Mutating a nanobody against a Microbacterium winged helix protein

The surface covered by this nanobody (VHH) was mostly helical: an alanine-rich stretch, a second stretch with acidic side chains, and a nearby proline-containing segment. It belonged to a winged helix DNA-binding domain-containing protein from Microbacterium, of which the sequence here may be a single domain. Nothing was measured in a lab, so every structure and outcome below came from computation.

Target: MSDVARFLPLSHRSPDDVTTPDRRAQIAALLALAAPVFDAASSDRRRAFLDEAGLSRDIGGGAALGEVADEIAQGRRRSIRELTAVTRAYLGLPGDRPPLPFDIAGAVALAAGAKAPFARRAAIAGHTVRATDAGWTFGRGPEISASADDIVAFLTGVSDTPPRRTRIS

Starting nanobody: QVQLVETGGGLVQPGGSLRLSCTASGFTFEIYITTWYRQAPGKQRELVAVIVAASGYTNYTDSVRGRFTISRDNTKNMVYLQMNSLKPEDTAVYYCNVGSLGSWGQGTQVTVSS

Structure prediction before any mutation:
């Protein structure tokens, strides 16, 4: 076998690939998860979702969300900022939506923790933040915890309920 | 219009395995997002797994993570759901869905009972 590049670690990737992760797949997956709830919603709720997600120009509020997801998966590269916007919109859907995929929740929580308004960053500063239902943590210090959805909702401003001190049992 | 056909369902004992297949006419799975959903009697349809064709990204609902695997065979234009360690709670009709399709097919019944 001579295709060693396919099995090498990240060092075989271009510098742009390493420094600018592409979030297309995660956004597309999240929209596919949202679609049953979105497609059944009123036109006002569908519009609100698209505005929050930064997708109003893509489909105008009347098209099936699965079509948008397919277009995104096949389109241009997408940023963590774009994934965060879609994640905020997703968290605003009714509670019968699936929980955020753990990798999406982790990526958004980390990015939002760095960019959130000072008060929200201060609420987590000096703590280890643990997602009780997911396999990720970040930060250092005494542990605070919540579900992955709740952590992301707090850090992105969807909820005002911060993670709480982890009970030691 | 594209039609999806689910196969591979059946009756199995707890702890057993089944492999569901999703096939389609008129497009290839290489360009589309495919999801598996399930619906138990009296319950809402729920997501089971998703695969994004362009990257191979996969994800699962918590109740099946580690037991179910979604995959794609581009040479056969097939999407699969491998279900291991089946539990009575997995009993449902299973549906595949591809991107922009707006309707649900007939699905395939999976029944897990002792």
């Amino acid at each position: 076998m001579s295709d060693v590049a396919r099995f090498l670690p990240l060092s075989h990737r271009s510098p742009d690939d390493v420094t600018t992760p592409d979030r297309r797949a995660q956004i597309a997956a999240l929209l596919a998860l949202a679609a049953p709830v979105f497609d059944a919603a009123s036109s006002d709720r569908r519009r609100a979702f698209l505005d929050e997600a930064g997708l109003s120009r893509d489909i105008g509020g009347g098209a099936a969300l699965g079509e948008v997801a397919d277009e995104i998966a096949q389109g241009r590269r997408r940023s963590i900022r774009e994934l965060t916007a879609v994640t905020r919109a997703y968290l605003g859907l009714p509670g019968d939506r699936p929980p955020l995929p753990f990798d999406i929740a982790g990526a958004v929580a980390l990015a939002a923790g760095a960019k959130a308004p000072f008060a929200r960053r201060a609420a987590i500063a000096g703590h280890t933040v643990r997602a009780t239902d997911a396999g990720w943590t970040f930060g250092r210090g005494p542990e605070i915890s919540a579900s992955a959805d709740d952590i992301v909702a707090f850090l992105t401003g969807v909820s005002d309920t911060p993670p709480r001190r982890t009970r030691i049992s | 219009q594209v039609q999806l056909v689910e196969t591979g369902g059946g009756l199995v004992q707890p702890g057993g395995s089944l492999r569901l297949s999703c096939t389609a006419s008129g497009f290839t799975f290489e360009i589309y997002i495919t999801t598996w959903y399930r619906q138990a009697p009296g319950k809402q349809r729920e997501l089971v797994a998703v695969i994004v064709a362009a990257s191979g990204y996969t994800n699962y609902t918590d109740s099946v993570r580690g037991r179910f695997t979604i995959s794609r065979d581009n040479t056969k234009n097939m999407v699969y759901l491998q279900m291991n360690s089946l539990k009575p709670e997995d009993t449902a009709v299973y549906y595949c869905n591809v991107g922009s399709l707006g309707s649900w097919g007939q699905g395939t019944q999976v029944t897990v009972s002792s």

Numbering runs sequentially along each chain, with no antibody scheme. All mutations were in the binder, and each trial was compared with the parent sequence, meaning the best design up to that point.

1. The mutation N59->V changed a CDR2 asparagine that touched target P101 and hydrogen-bonded to target D103. Following it, the binder was predicted to bind much more tightly, and V59 was carried forward. Valine gave up the hydrogen bond but lay against both L33 and P101 of the target, so a nonpolar side chain probably suited this hydrophobic spot better. Elsewhere, binder I33 picked up target D70 and binder S100 picked up target G66, while binder L47 lost target P98.

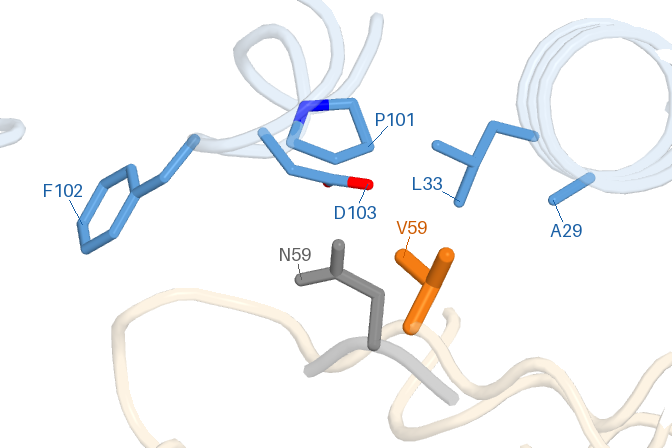
N59->V near target L33, P101 and D103, with the old side chain in gray, the new one in orange and target residues in blue. Dashes in these pictures mark polar contacts in a single prediction; the discussion ignores those that don't recur across predictions.

2. Y57->D replaced a CDR2 tyrosine that rested on target A25, Q26 and A29 and hydrogen-bonded to target D103. Under this variant, the modelled interaction was strongly disfavoured, and the parent sequence stayed. No reliable binding arrangement emerged. Aspartate probably lacked the bulk to cover the helix, and it would have brought a negative charge toward D103.

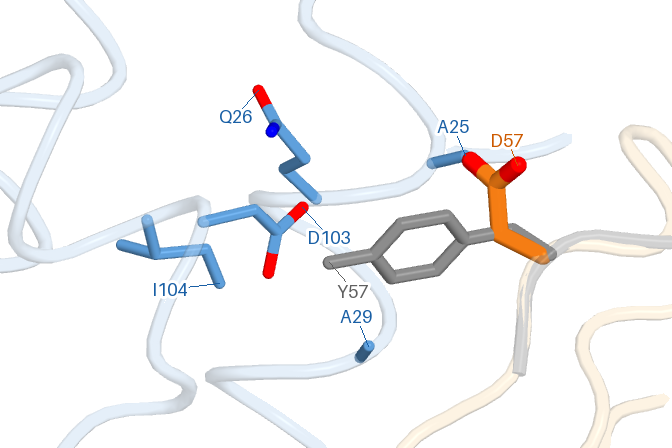
Y57->D laid onto the parent's pose, with target A25, Q26, A29 and D103.

3. Y32->L, S55->T and Y57->H came together. Binder Y32, in CDR1, only grazed target D70, binder S55 grazed target A25, and binder Y57 spanned the helix and D103 as before. Following these mutations, the target was predicted to be bound far worse than by the parent sequence. The variant could not be placed reliably. Histidine's shorter reach at 57 was a plausible cause, but the three changes were not separated.

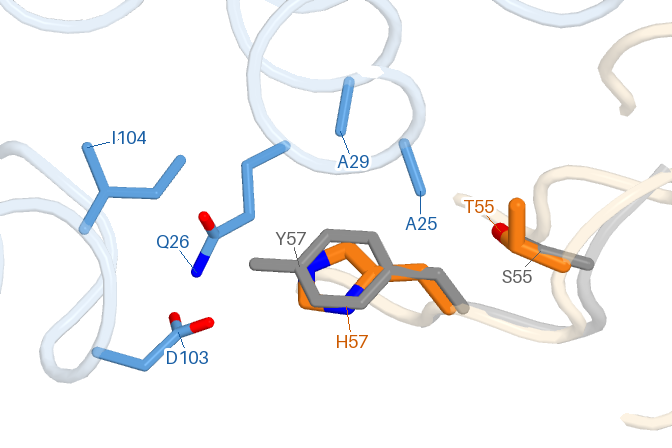
Y57->H and S55->T laid onto the parent's pose, with target A25, Q26, A29 and D103.

4. V52->T was paired with Y57->K. Binder V52, in CDR2, sat against target A25, A28 and A29, sharing that helix with the tyrosine. There was reason to expect much weaker binding from the pair, and the way it docked was uncertain. Threonine would have put a hydroxyl against alanine methyl groups, while lysine offered a charge to complement D103 but no flat ring. Either could have been responsible.

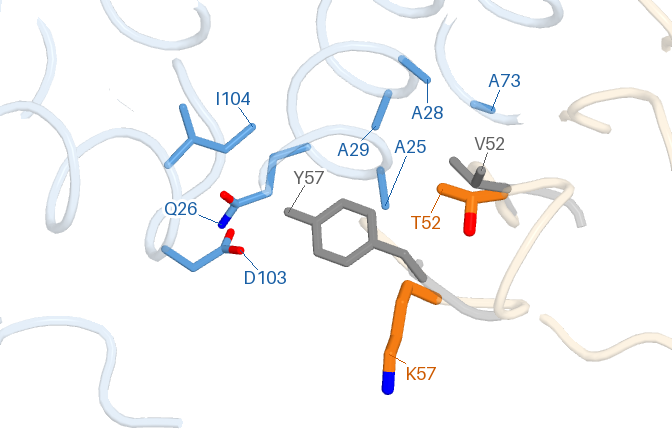
Y57->K and V52->T laid onto the parent's pose, with target A25, A28, A29 and D103.

5. V52->L, on its own, lengthened the side chain facing those same target alanines. Relative to the parent sequence, it made the predicted interaction much weaker. No dependable complex was obtained. Leucine is hydrophobic too, so its size or branching was the likelier problem: alanines let a partner come very close to the helix, which may leave little spare room.

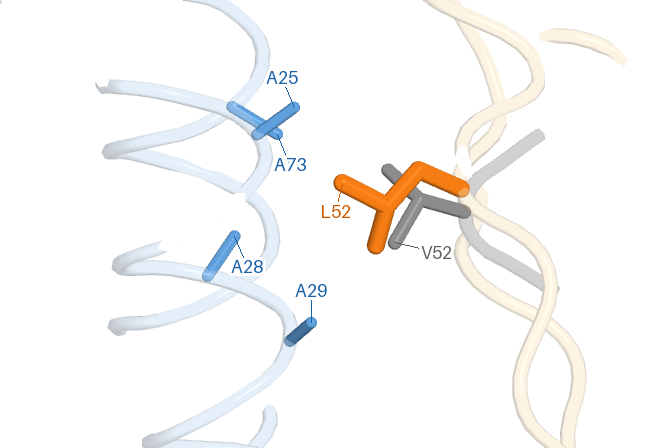
V52->L with target A25, A28, A29 and A73.

6. Y32->F, I33->L and V59->P were combined. Binder Y32 brushed target D70, binder I33 touched target A28, A69 and D70 with a backbone hydrogen bond to the last, and binder V59 met target L33 and P101. This variant's computed affinity was far lower than the parent's, and its position on the target was unresolved. Proline may have distorted the strand at 59, or leucine may have fitted poorly at 33, but neither was tested alone.

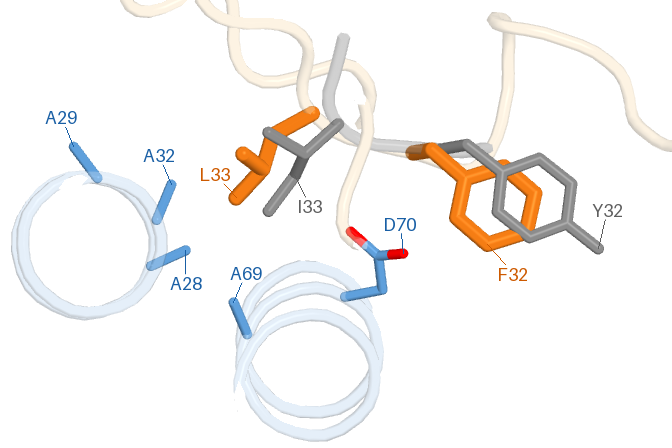
I33->L and Y32->F with target A28, A29, A32, A69 and D70.

7. Y57->L put an aliphatic side chain in place of the tyrosine that linked target A25, Q26 and A29 with D103. Following this mutation, the binder was predicted to hold the target much less tightly. There was no trustworthy structure to inspect. Leucine has neither a ring nor a hydrogen-bonding group, which suggested that hydrophobicity alone was not enough here.

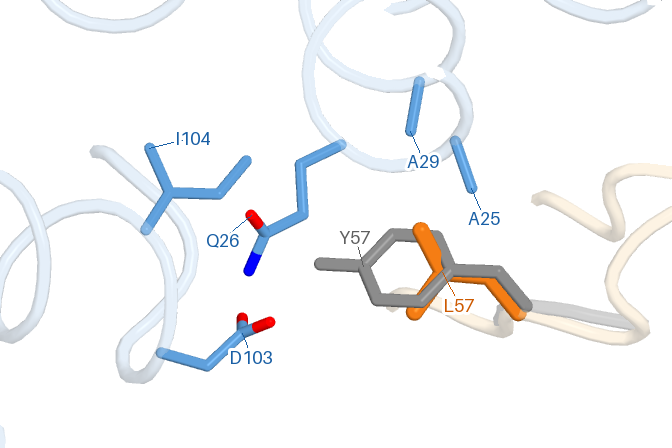
Y57->L laid onto the parent's pose, with target A25, Q26, A29 and D103.

8. I31->P was made along with Y57->F. Binder I31, in CDR1, hydrogen-bonded through its backbone to target Q74, and binder Y57 had its usual helix and D103 contacts. Under this variant, the predicted interaction was heavily disfavoured, with no clear docking position. Phenylalanine kept the ring but dropped the hydroxyl that presumably bonded to D103. Proline, however, restricts the backbone and removes its NH, so the loss could not be pinned on the hydroxyl.

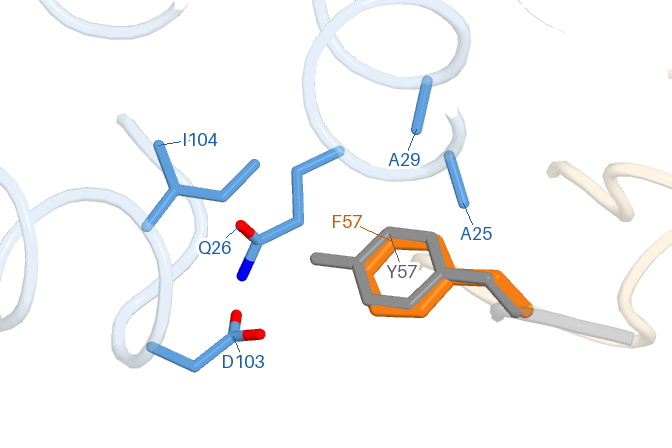
Y57->F with target A25, Q26, A29 and D103.

9. S100->T added a methyl group to a CDR3 serine that touched target G66 and E67 and hydrogen-bonded to target D70. Following it, the target was expected to be bound worse than by the parent sequence, a plain loss though not a large one. Threonine kept E67 but lost G66, and its bond to D70 came from the backbone. The extra branch may have kept the hydroxyl from settling close to the helix.

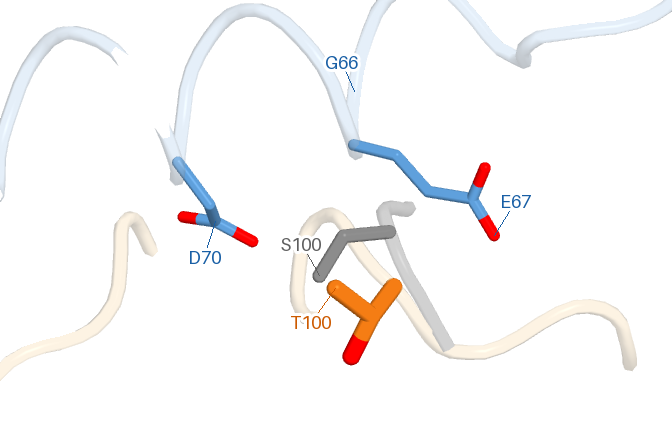
S100->T with target G66, E67 and D70.

10. I31->A was combined with V52->L, changing the binder residue whose backbone bonded to target Q74 and the one lying on target A25, A28 and A29. There was reason to expect that this made binding much weaker. Binder A31 kept the backbone bond and L52 still touched the same alanines, but binder I33 lost target A28. That small shift hardly explained so large a drop. V52->L had already been costly alone, so the effect of A31 remained unknown.

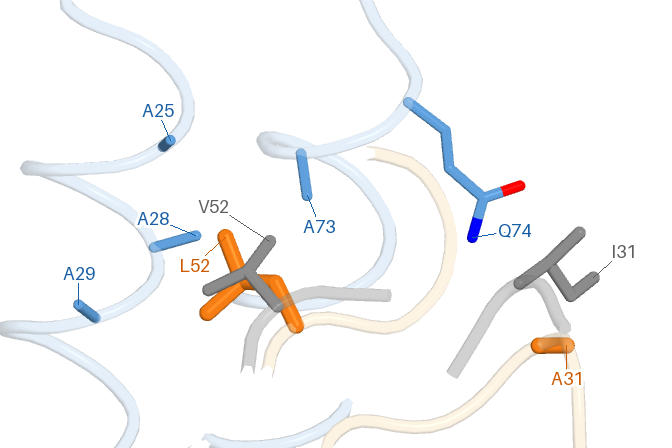
V52->L and I31->A with target A25, A28, A29 and Q74.

11. I31->T, V52->M and Y57->E altered the binder's contacts with target Q74, the alanine patch and D103, respectively. Relative to the parent sequence, they made the modelled interaction far weaker, and no convincing complex formed. A long methionine in a close-fitting spot and a carboxylate near D103 were both plausible liabilities, though their shares could not be told apart.

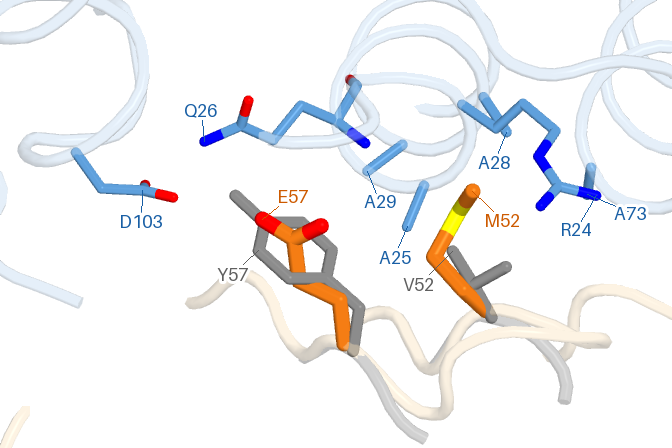
Y57->E and V52->M laid onto the parent's pose, with target A25, A28, A29 and D103.

12. V52->T and Y57->E changed the two binder residues that together covered target A25 and A29. For this variant, predicted affinity was far below the parent's, and its placement was unreliable. The same threonine had now fared badly beside both a positive and a negative residue at 57. Both variants also lacked the tyrosine, so they did not establish whether T52 was itself harmful.

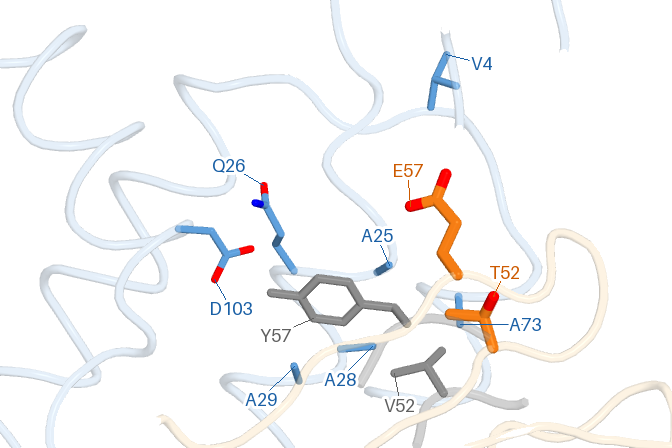
Y57->E and V52->T with target A25, Q26, A28, A29 and D103.

13. Y32->H came with G56->S. Binder Y32 made only marginal contact with target D70, and binder G56, in CDR2, had no consistent partner. Following these mutations, the binder was predicted to bind more tightly, and both entered the parent sequence. H32 hydrogen-bonded to D70, while S56 still made no stable contact. A compact donor facing the carboxylate was the more visible explanation, but an indirect effect of serine on the loop could not be excluded.

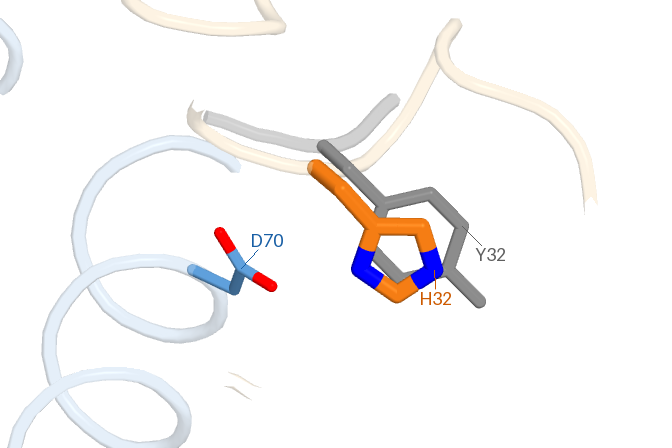
Y32->H with target D70.

14. I33->T, A54->G and G99->N were made together. Binder I33 touched target A28 and A69 and bonded through its backbone to target D70, while binder A54 skimmed target A73 and binder G99, in CDR3, skimmed target G66. Under this variant, the computed interaction was favoured, and all three mutations were kept. T33 lost the alanine contacts but added a side-chain hydrogen bond to D70 alongside the backbone one. N99 lay against G66 and hydrogen-bonded to its backbone and to target D39, whereas G54 had no lasting contact. Neutral polar groups seemed to suit this acidic region, although no single mutation could take the credit.

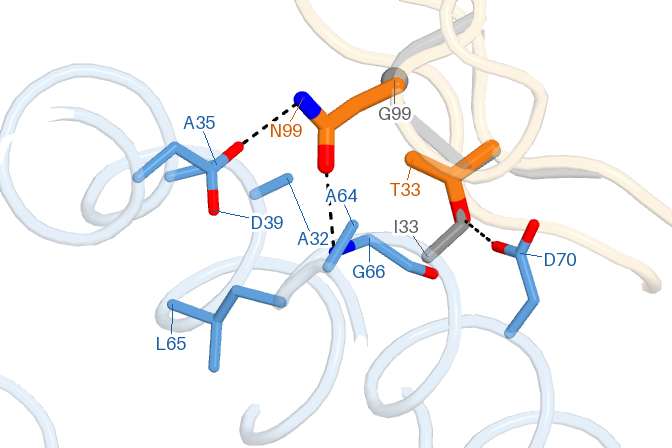
I33->T and G99->N with target D39, G66 and D70.

15. T33->R replaced the binder threonine that held target D70 through both backbone and side chain. Following it, the target was predicted to be bound much worse than by the parent sequence, which was retained. Arginine kept the backbone bond, but its side chain went to target G66 and that residue's backbone instead of D70. Binder H32 lost its bond to D70, N99 lost its bond to target D39, and I31 lost its packing against target Q74. New contacts from binder V50 to target A32 and binder V59 to target A29 did not compensate. Despite its complementary charge, arginine was probably too bulky for this network.

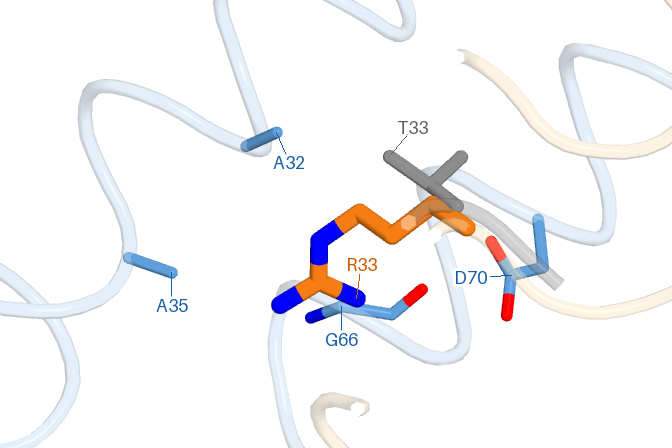
T33->R with target A32, A35, G66 and D70.

The best design came from trial 14 and carried Y32->H, I33->T, A54->G, G56->S, N59->V and G99->N. It was predicted to bind far better than the starting nanobody, with a confidently modelled interface.

Final sequence: QVQLVETGGGLVQPGGSLRLSCTASGFTFEIHTTTWYRQAPGKQRELVAVIVAGSSYTVYTDSVRGRFTISRDNTKNMVYLQMNSLKPEDTAVYYCNVNSLGSWGQGTQVTVSS

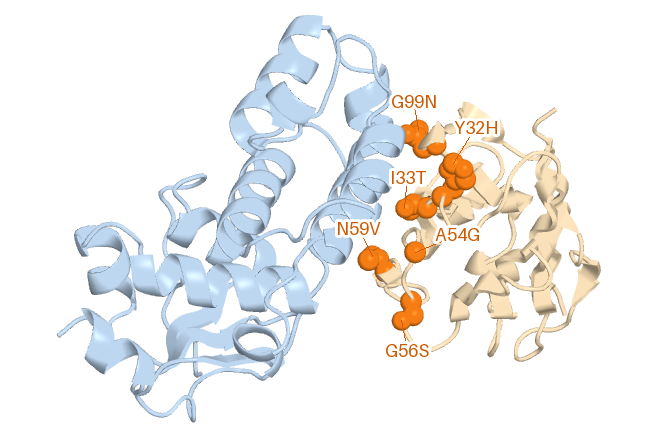
The final complex, with the target in pale blue, the binder in pale orange and side chains that differ from the start as orange spheres.

On the target's nonpolar side, the predictions favoured a close fit: binder V52 on A25 and A29, and binder V59 on L33 and P101, with framework L47 also on L33 and Y37 on P36. Binder Y57 bridged the alanine-rich helix and D103, apparently needing both ring and hydroxyl. Every variant without it fared far worse, although only aspartate and leucine were tested alone.

On the acidic side, the predictions favoured compact hydrogen-bonding side chains. Binder H32, T33 and S100 converged on target D70, N99 linked target D39 and G66, and the backbone of I31 held target Q74. The changes to avoid were replacing Y57 and adding bulk where the fit appeared tight, as with leucine at 52, arginine at 33 or, less severely, threonine at 100.